Q: The target is a DUF2591 domain-containing protein from Burkholderiales.

Target sequence: MKVAELEGALLDYWVARAQEIDGPFARGNYCFIRSGGADVIYSPSGDWARGGPIIEHARIQIVPQDVNHLRWSAYVDEGLKLGAVPVEQYGETPLVAAMRAYVASRFGDNVPDGGI

Starting nanobody, numbered sequentially along the chain: EVQLVESGGGLVQPGGSLRLSCAASGFTVSNGVISWVRQAPGKGLEWIGRIYIIGPTNYNPSLKSLVTISRDNSKNTLYLQMNSLRAEDTATYYCAKDDPYSGGSSYGLGGFAYWGQGTTVTVSS

Predicted structure:
Amino acid sequence: MKVAELEGALLDYWVARAQEIDGPFARGNYCFIRSGGADVIYSPSGDWARGGPIIEHARIQIVPQDVNHLRWSAYVDEGLKLGAVPVEQYGETPLVAAMRAYVASRFGDNVPDGGI
Amino acid sequence: EVQLVESGGGLVQPGGSLRLSCAASGFTVSNGVISWVRQAPGKGLEWIGRIYIIGPTNYNPSLKSLVTISRDNSKNTLYLQMNSLRAEDTATYYCAKDDPYSGGSSYGLGGFAYWGQGTTVTVSS
Repeated sequence: MKVAELEGALLDYWVARAQEIDGPFARGNYCFIRSGGADVIYSPSGDWARGGPIIEHARIQIVPQDVNHLRWSAYVDEGLKLGAVPVEQYGETPLVAAMRAYVASRFGDNVPDGGI
Repeated sequence: EVQLVESGGGLVQPGGSLRLSCAASGFTVSNGVISWVRQAPGKGLEWIGRIYIIGPTNYNPSLKSLVTISRDNSKNTLYLQMNSLRAEDTATYYCAKDDPYSGGSSYGLGGFAYWGQGTTVTVSS
């Protein structure tokens, strides 16, 4: 499955996998992680409290733009000053673009179809 | 502790081939994103390519036809195969790894938290 097509719970699931969180699962419209003995909603692509720390730690660049009807692009700054090809992703919101870029920085342009 | 140790450098003739190794410890190579980077004498660092967690590779477009990155999970080792070597490929070659939790370690050279010591390749007649 292309990272550029990930959204909602599926995008959030792969962000959890990129963060090496143990045992994420998608159910209905939400991704869940285990925390303190309970399953809690994990929504970094829709919740700045979850996504913001990831942006900060991975130093994700987010740029407003209008490309293919998507209003935001993002990429992870890994080796760019050395001529590395950026892993650029796009999204309707800054968080969606940033979380797709984060997933792509760990897995490339595609993730396994059977990861859920 | 994450450690990377490059080996396999040496003297090679123009047009020759060479395979460099990056032995990893402190993590499993299939669970990290690892790059090859080089530095020619008197020049800046140049990114060669990377391998992602599931195995896809991504290369500097100027080097793509000359290099291949692979790994052997049983040896926890990354490889850089170089072909049709030229004098301009003379450099010290490094493997470098990100830190997925890059809180305090995002300040490494070029955004890489962990570097090996390098292995030197000389392409000369």

A: However plausible they look, all structures and binding effects here are predictions, not measurements.

Q: How do Y52K, Y59N and Y101W alter the way the binder recognises the target?

A: Binder Y52 lies against target S105 through G108, Y59 grazes target V85, and Y101 hydrogen-bonds to target Q19's backbone. Predicted recognition worsens. K52 forms a salt bridge with target E78 and W101 adds target I21, but the binder shifts, loosening its framework's hold on target L82. That loss may outweigh the gains.

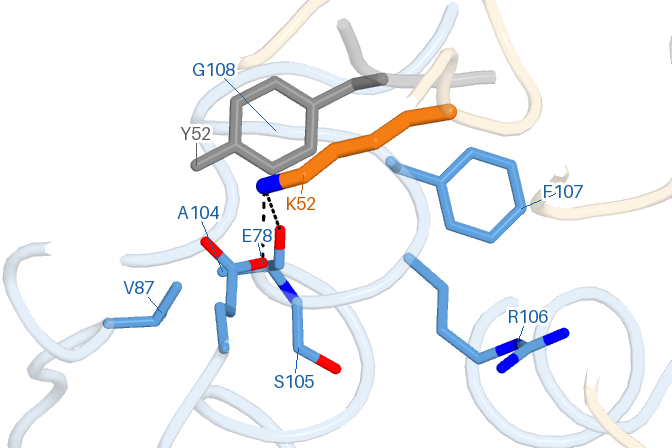
Y52K near target E78 and S105 through G108, with the old side chain gray, the new one orange and target residues blue. These views use one predicted model apiece and draw its polar contacts as dashes; some don't hold up in repeat predictions, and the text doesn't count them.

Q: How does Y52N with F112K stack up against the incumbent, still the starting design?

A: Besides Y52's patch, this involves target E78, G79 and L82, where binder F112 rests. The variant is predicted to fall far behind, with no reliable binding position. Losing both aromatic rings probably removes important packing.

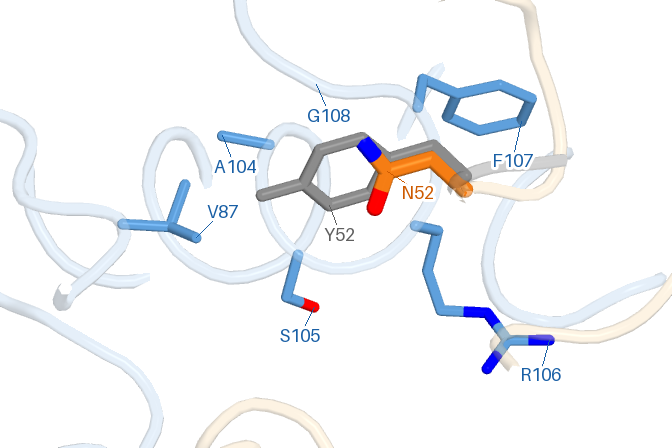
Y52N overlaid on the incumbent's pose, near target S105 through G108.

Q: Do I53A and N58Y push affinity up or down?

A: Binder I53 touches target R106 and F107, pairing backbones with R106, while N58 only brushes target V85. Predicted affinity goes sharply down. No dependable complex emerges; alanine may be too small to support that pairing, though N58Y could contribute.

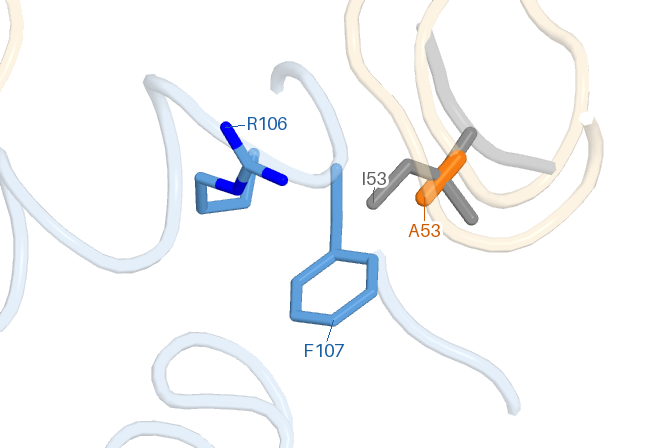
I53A beside target R106 and F107.

Q: Do I53W and N58L sacrifice binding strength?

A: The same contacts with target R106, F107 and V85 are involved. Yes, much predicted strength is sacrificed, and the binder's placement is uncertain. With both smaller and larger replacements faring badly, position 53 may need isoleucine's shape, although N58 changes each time too.

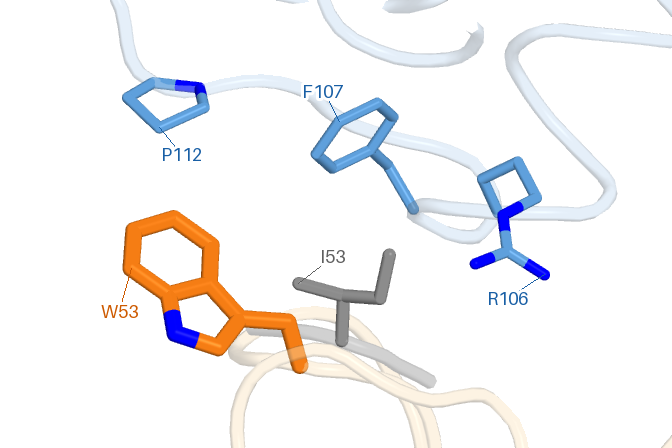
I53W overlaid on the incumbent's pose, near target R106, F107 and P112.

Q: Identify the impact of Y52Q and S106E on binding strength.

A: Binder Y52 covers target S105 through G108, whereas binder S106 hardly reaches target R59. Computed strength decreases greatly. There is no trustworthy pose to inspect, but flexible, polar glutamine seems a poor stand-in for a broad ring.

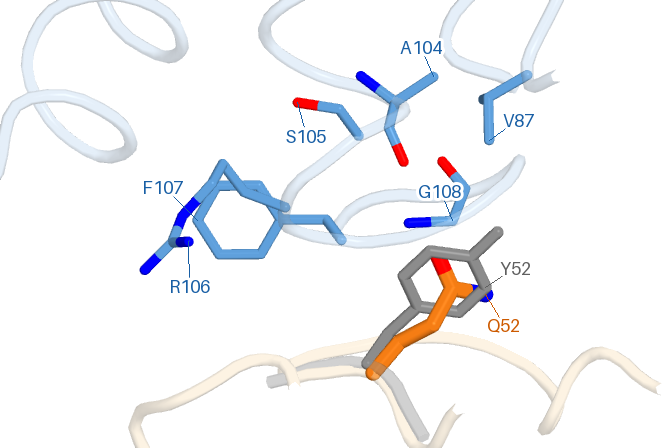
Y52Q overlaid on the incumbent's pose, near target S105 through G108.

Q: How do Y52L and F112P alter recognition?

A: These replace the binder's rings beside target S105 through G108 and target E78, G79 and L82. Modelled recognition worsens. L52 keeps only target R106, P112 makes no lasting contact, and the binder shifts, losing framework contacts with target L82 and G83. Hydrophobic character alone apparently cannot replace the rings' coverage.

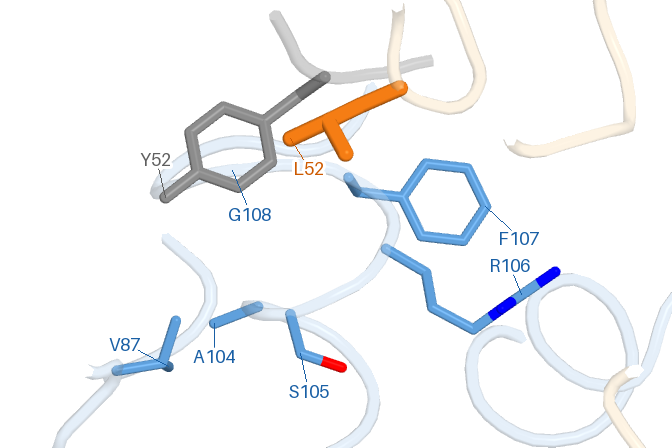
Y52L near target S105 through G108.

Q: How does I54M with G110D stack up against the incumbent?

A: Binder I54 meets target F107 and P112, and G110 shares a backbone hydrogen bond with target G79. The variant is predicted to come out ahead and becomes the incumbent. Those contacts survive, while M54 also reaches target W14 and D110 settles against target K81 and L82. Either longer side chain could help by covering unused surface.

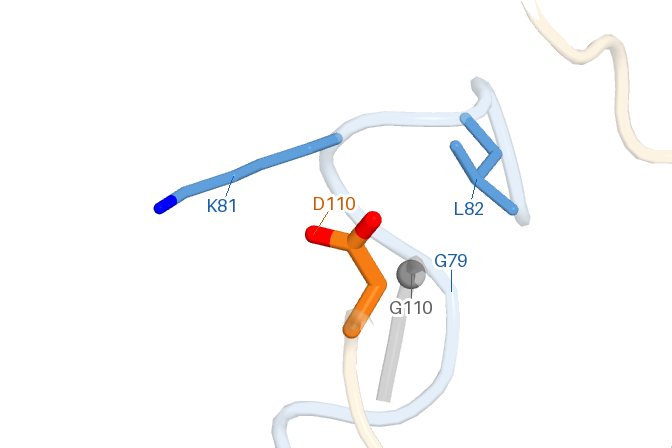
G110D beside target G79, K81 and L82.

Q: Do V33P and D110L move affinity up or down?

A: Binder V33 touches target R106, and D110 engages target G79, K81 and L82. Expected affinity goes down. P33 keeps its contact, but L110 retains only target L82, and binder M54 loses target W14. A new salt bridge from binder R50 to target E78 does not compensate. Aspartate may suit this stretch better than leucine, or proline may strain CDR1.

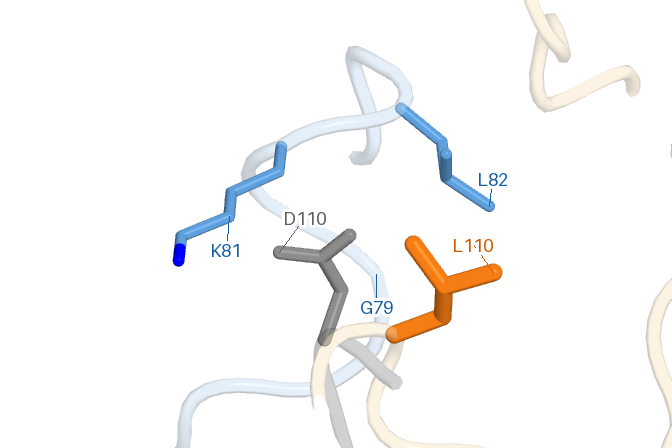
D110L beside target G79, K81 and L82.

Q: Do Y52G, Y59F and D110T sacrifice binding strength?

A: Binder Y52 spans target S105 through G108, Y59 skims target V85, and D110 holds target G79, K81 and L82. Yes, predicted strength drops steeply, leaving no convincing pose. Glycine removes position 52's whole side chain, a likely cost, though the trial does not isolate it.

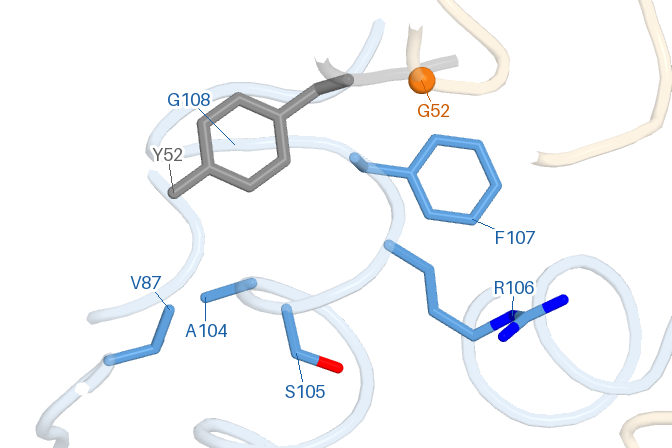
Y52G near target S105 through G108.

Q: What is the impact of V33R, I53M and D99Q on binding strength?

A: Binder V33 and I53 both contact target R106, I53 also meets target F107, and D99 has a backbone hydrogen bond with target H57. Predicted strength decreases greatly. The arrangement of the complex is uncertain, but an arginine beside target R106 could repel it, and methionine may fit position 53 poorly.

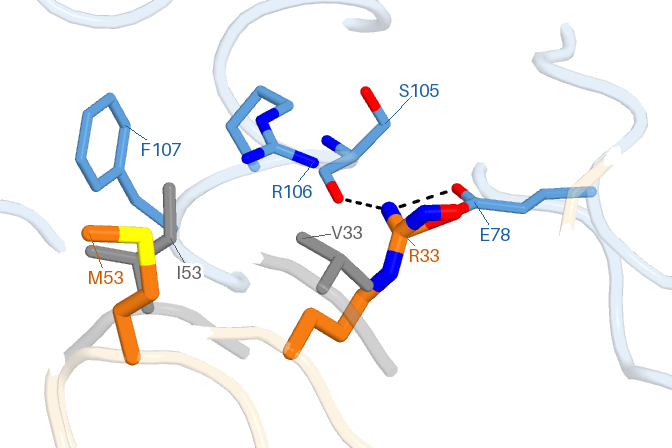
V33R and I53M near target E78, R106 and F107.

Q: How do P56V, D98S and G103S alter recognition?

A: Binder D98 forms a salt bridge with target R106 but sits near target E78, another negative charge. Binder P56 and G103 just graze target F107 and H57, respectively. Predicted recognition improves, and all three substitutions carry forward. S98 hydrogen-bonds to target E78 and R106, and binder R50 gains a salt bridge with that glutamate. Since V56 and S103 make no persistent contact, relief of repulsion is the likeliest explanation, though unproven.

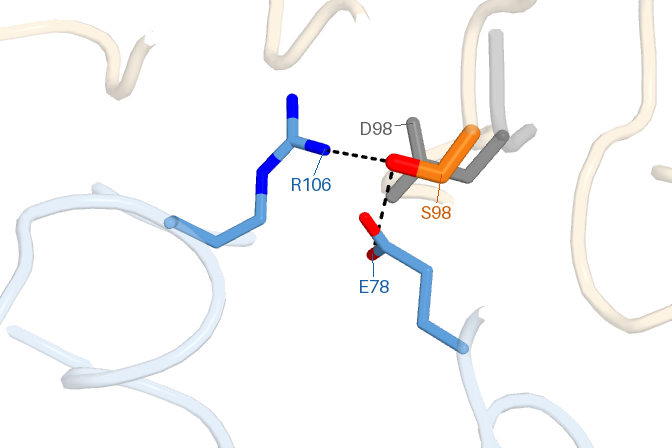
D98S beside target E78 and R106.

Q: How does P100H with S102F compare with this incumbent?

A: Binder P100 rests against target E20 and R106, with backbone hydrogen bonds to target Q19 and Y102; binder S102 brushes target Q19 and H57. The variant is predicted to fall behind. H100 hydrogen-bonds to target E20 but loses the other partners, F102 leans on target Q19, and binder R50's salt bridge disappears. Proline's rigidity may help hold CDR3 in shape.

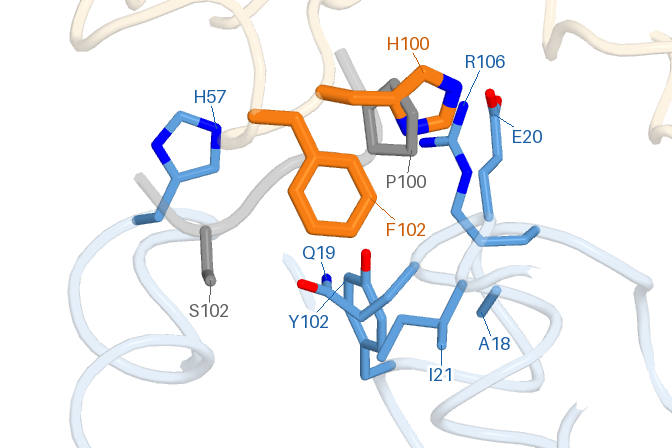
P100H and S102F near target Q19, E20, H57, Y102 and R106.

Q: Do T28K, Y52R and Y101R push affinity up or down?

A: Binder T28 has no regular partner, Y52 covers target S105 through G108, and Y101 now touches target E20. Computed affinity goes far down. R52 hydrogen-bonds to the target backbone at A104, and R101 at Q19 and E20, while K28 stays unengaged. However, the pose moves, and binder V37 and L45 lose target L82. New polar bonds seem a poor trade for that packing.

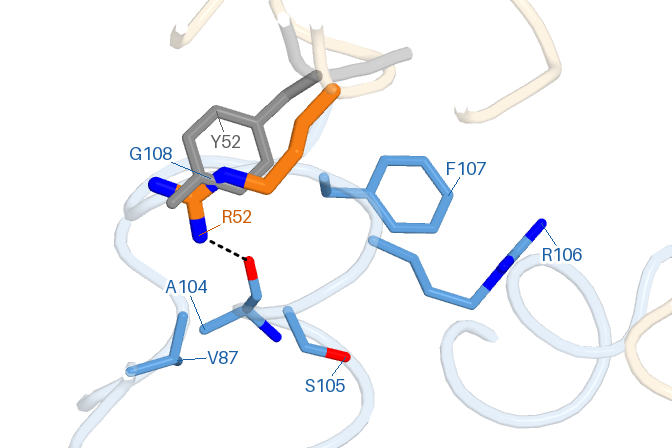
Y52R near target A104 through G108.

Q: Do I34M and D99S sacrifice binding strength?

A: Binder I34 makes no sustained target contact, and D99 now only skims target H57 and R106. No, predicted strength improves, making this the incumbent. S99 gains a backbone hydrogen bond with target R106, although binder S98 and P100 lose contacts there. Binder Y101 gains a bond to target Q19's backbone and packing against target A58 and V76. Removing the charge may let CDR3 resettle; M34, still off the interface, could act indirectly.

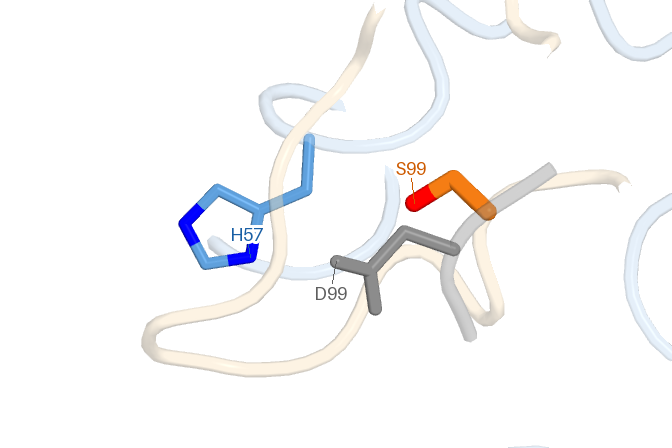
D99S near target H57.

Q: Identify the impact of Y52V and D110K on binding strength.

A: Binder Y52 retains its usual patch. D110, despite lying near acidic target D77, now hydrogen-bonds to the backbone of target G79, L80 and K81. Predicted strength decreases greatly, with no credible pose. Lysine might seem a good partner for target D77, but it cannot accept hydrogen bonds as aspartate does. Losing the tyrosine could also explain the result.

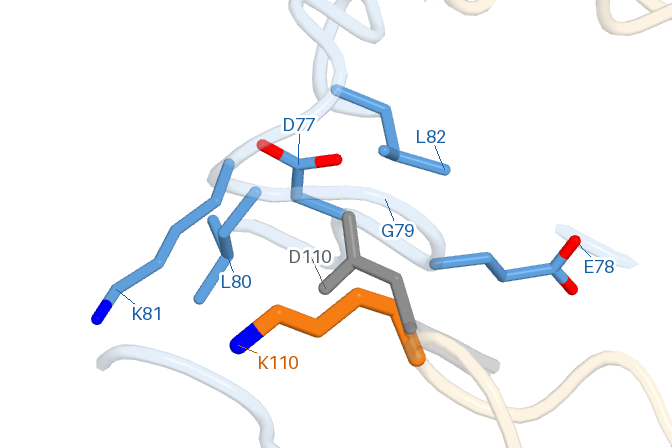
D110K beside target D77 through L82.

Q: How do M54I, S103G and D110G alter recognition?

A: All three restore starting residues. Binder M54 touches target W14, F107 and P112, S103 grazes target Q19 and H57, and D110 engages target G79 through L82. Predicted recognition worsens greatly. I54 keeps only target P112, G110 only its backbone bond to target G79, and G103 has no stable partner. Binder S99 and Y101 lose contacts too. This suggests that M54, D110 or both help anchor the wider interface.

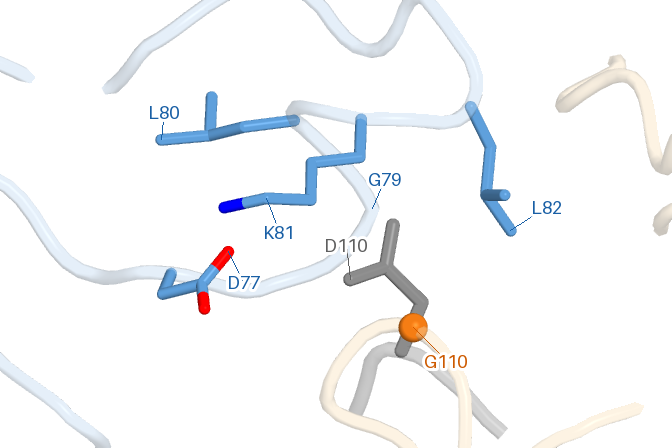
D110G beside target D77 and G79 through L82.

Q: Which design is best overall?

A: The incumbent carrying I34M, I54M, P56V, D98S, D99S, G103S and G110D. It is predicted to bind far better than the start, with a confidently modelled interface.

Its sequence: EVQLVESGGGLVQPGGSLRLSCAASGFTVSNGVMSWVRQAPGKGLEWIGRIYIMGVTNYNPSLKSLVTISRDNSKNTLYLQMNSLRAEDTATYYCAKSSPYSSGSSYGLDGFAYWGQGTTVTVSS

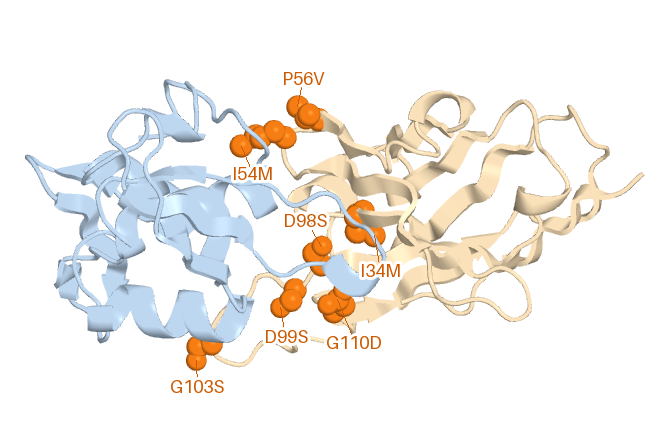
The final complex, with the target pale blue, the binder pale orange and side chains that differ from the start as orange spheres.

Q: What does this target want from a binder?

A: The predictions favor close packing on two patches. Around target R106 and F107, they favor binder tyrosine at 52, isoleucine at 53 and methionine at 54, which extends to target W14. Around target L82, they favor the binder's hydrophobic V37, L45, W47 and F112, with aspartate at 110 bonding to the adjacent target backbone.

Elsewhere in CDR3, they favor small, neutral serines at 98 and 99, proline at 100 and tyrosine at 101, with binder R50, S98 and Y101 supplying polar partners for target E78.

They disfavor losing the rings at binder 52 and 112, reshaping 53, placing like charges beside target E78 or R106, and trading packing around target L82 for scattered polar bonds. Because every trial combines substitutions, each single-position preference remains an inference.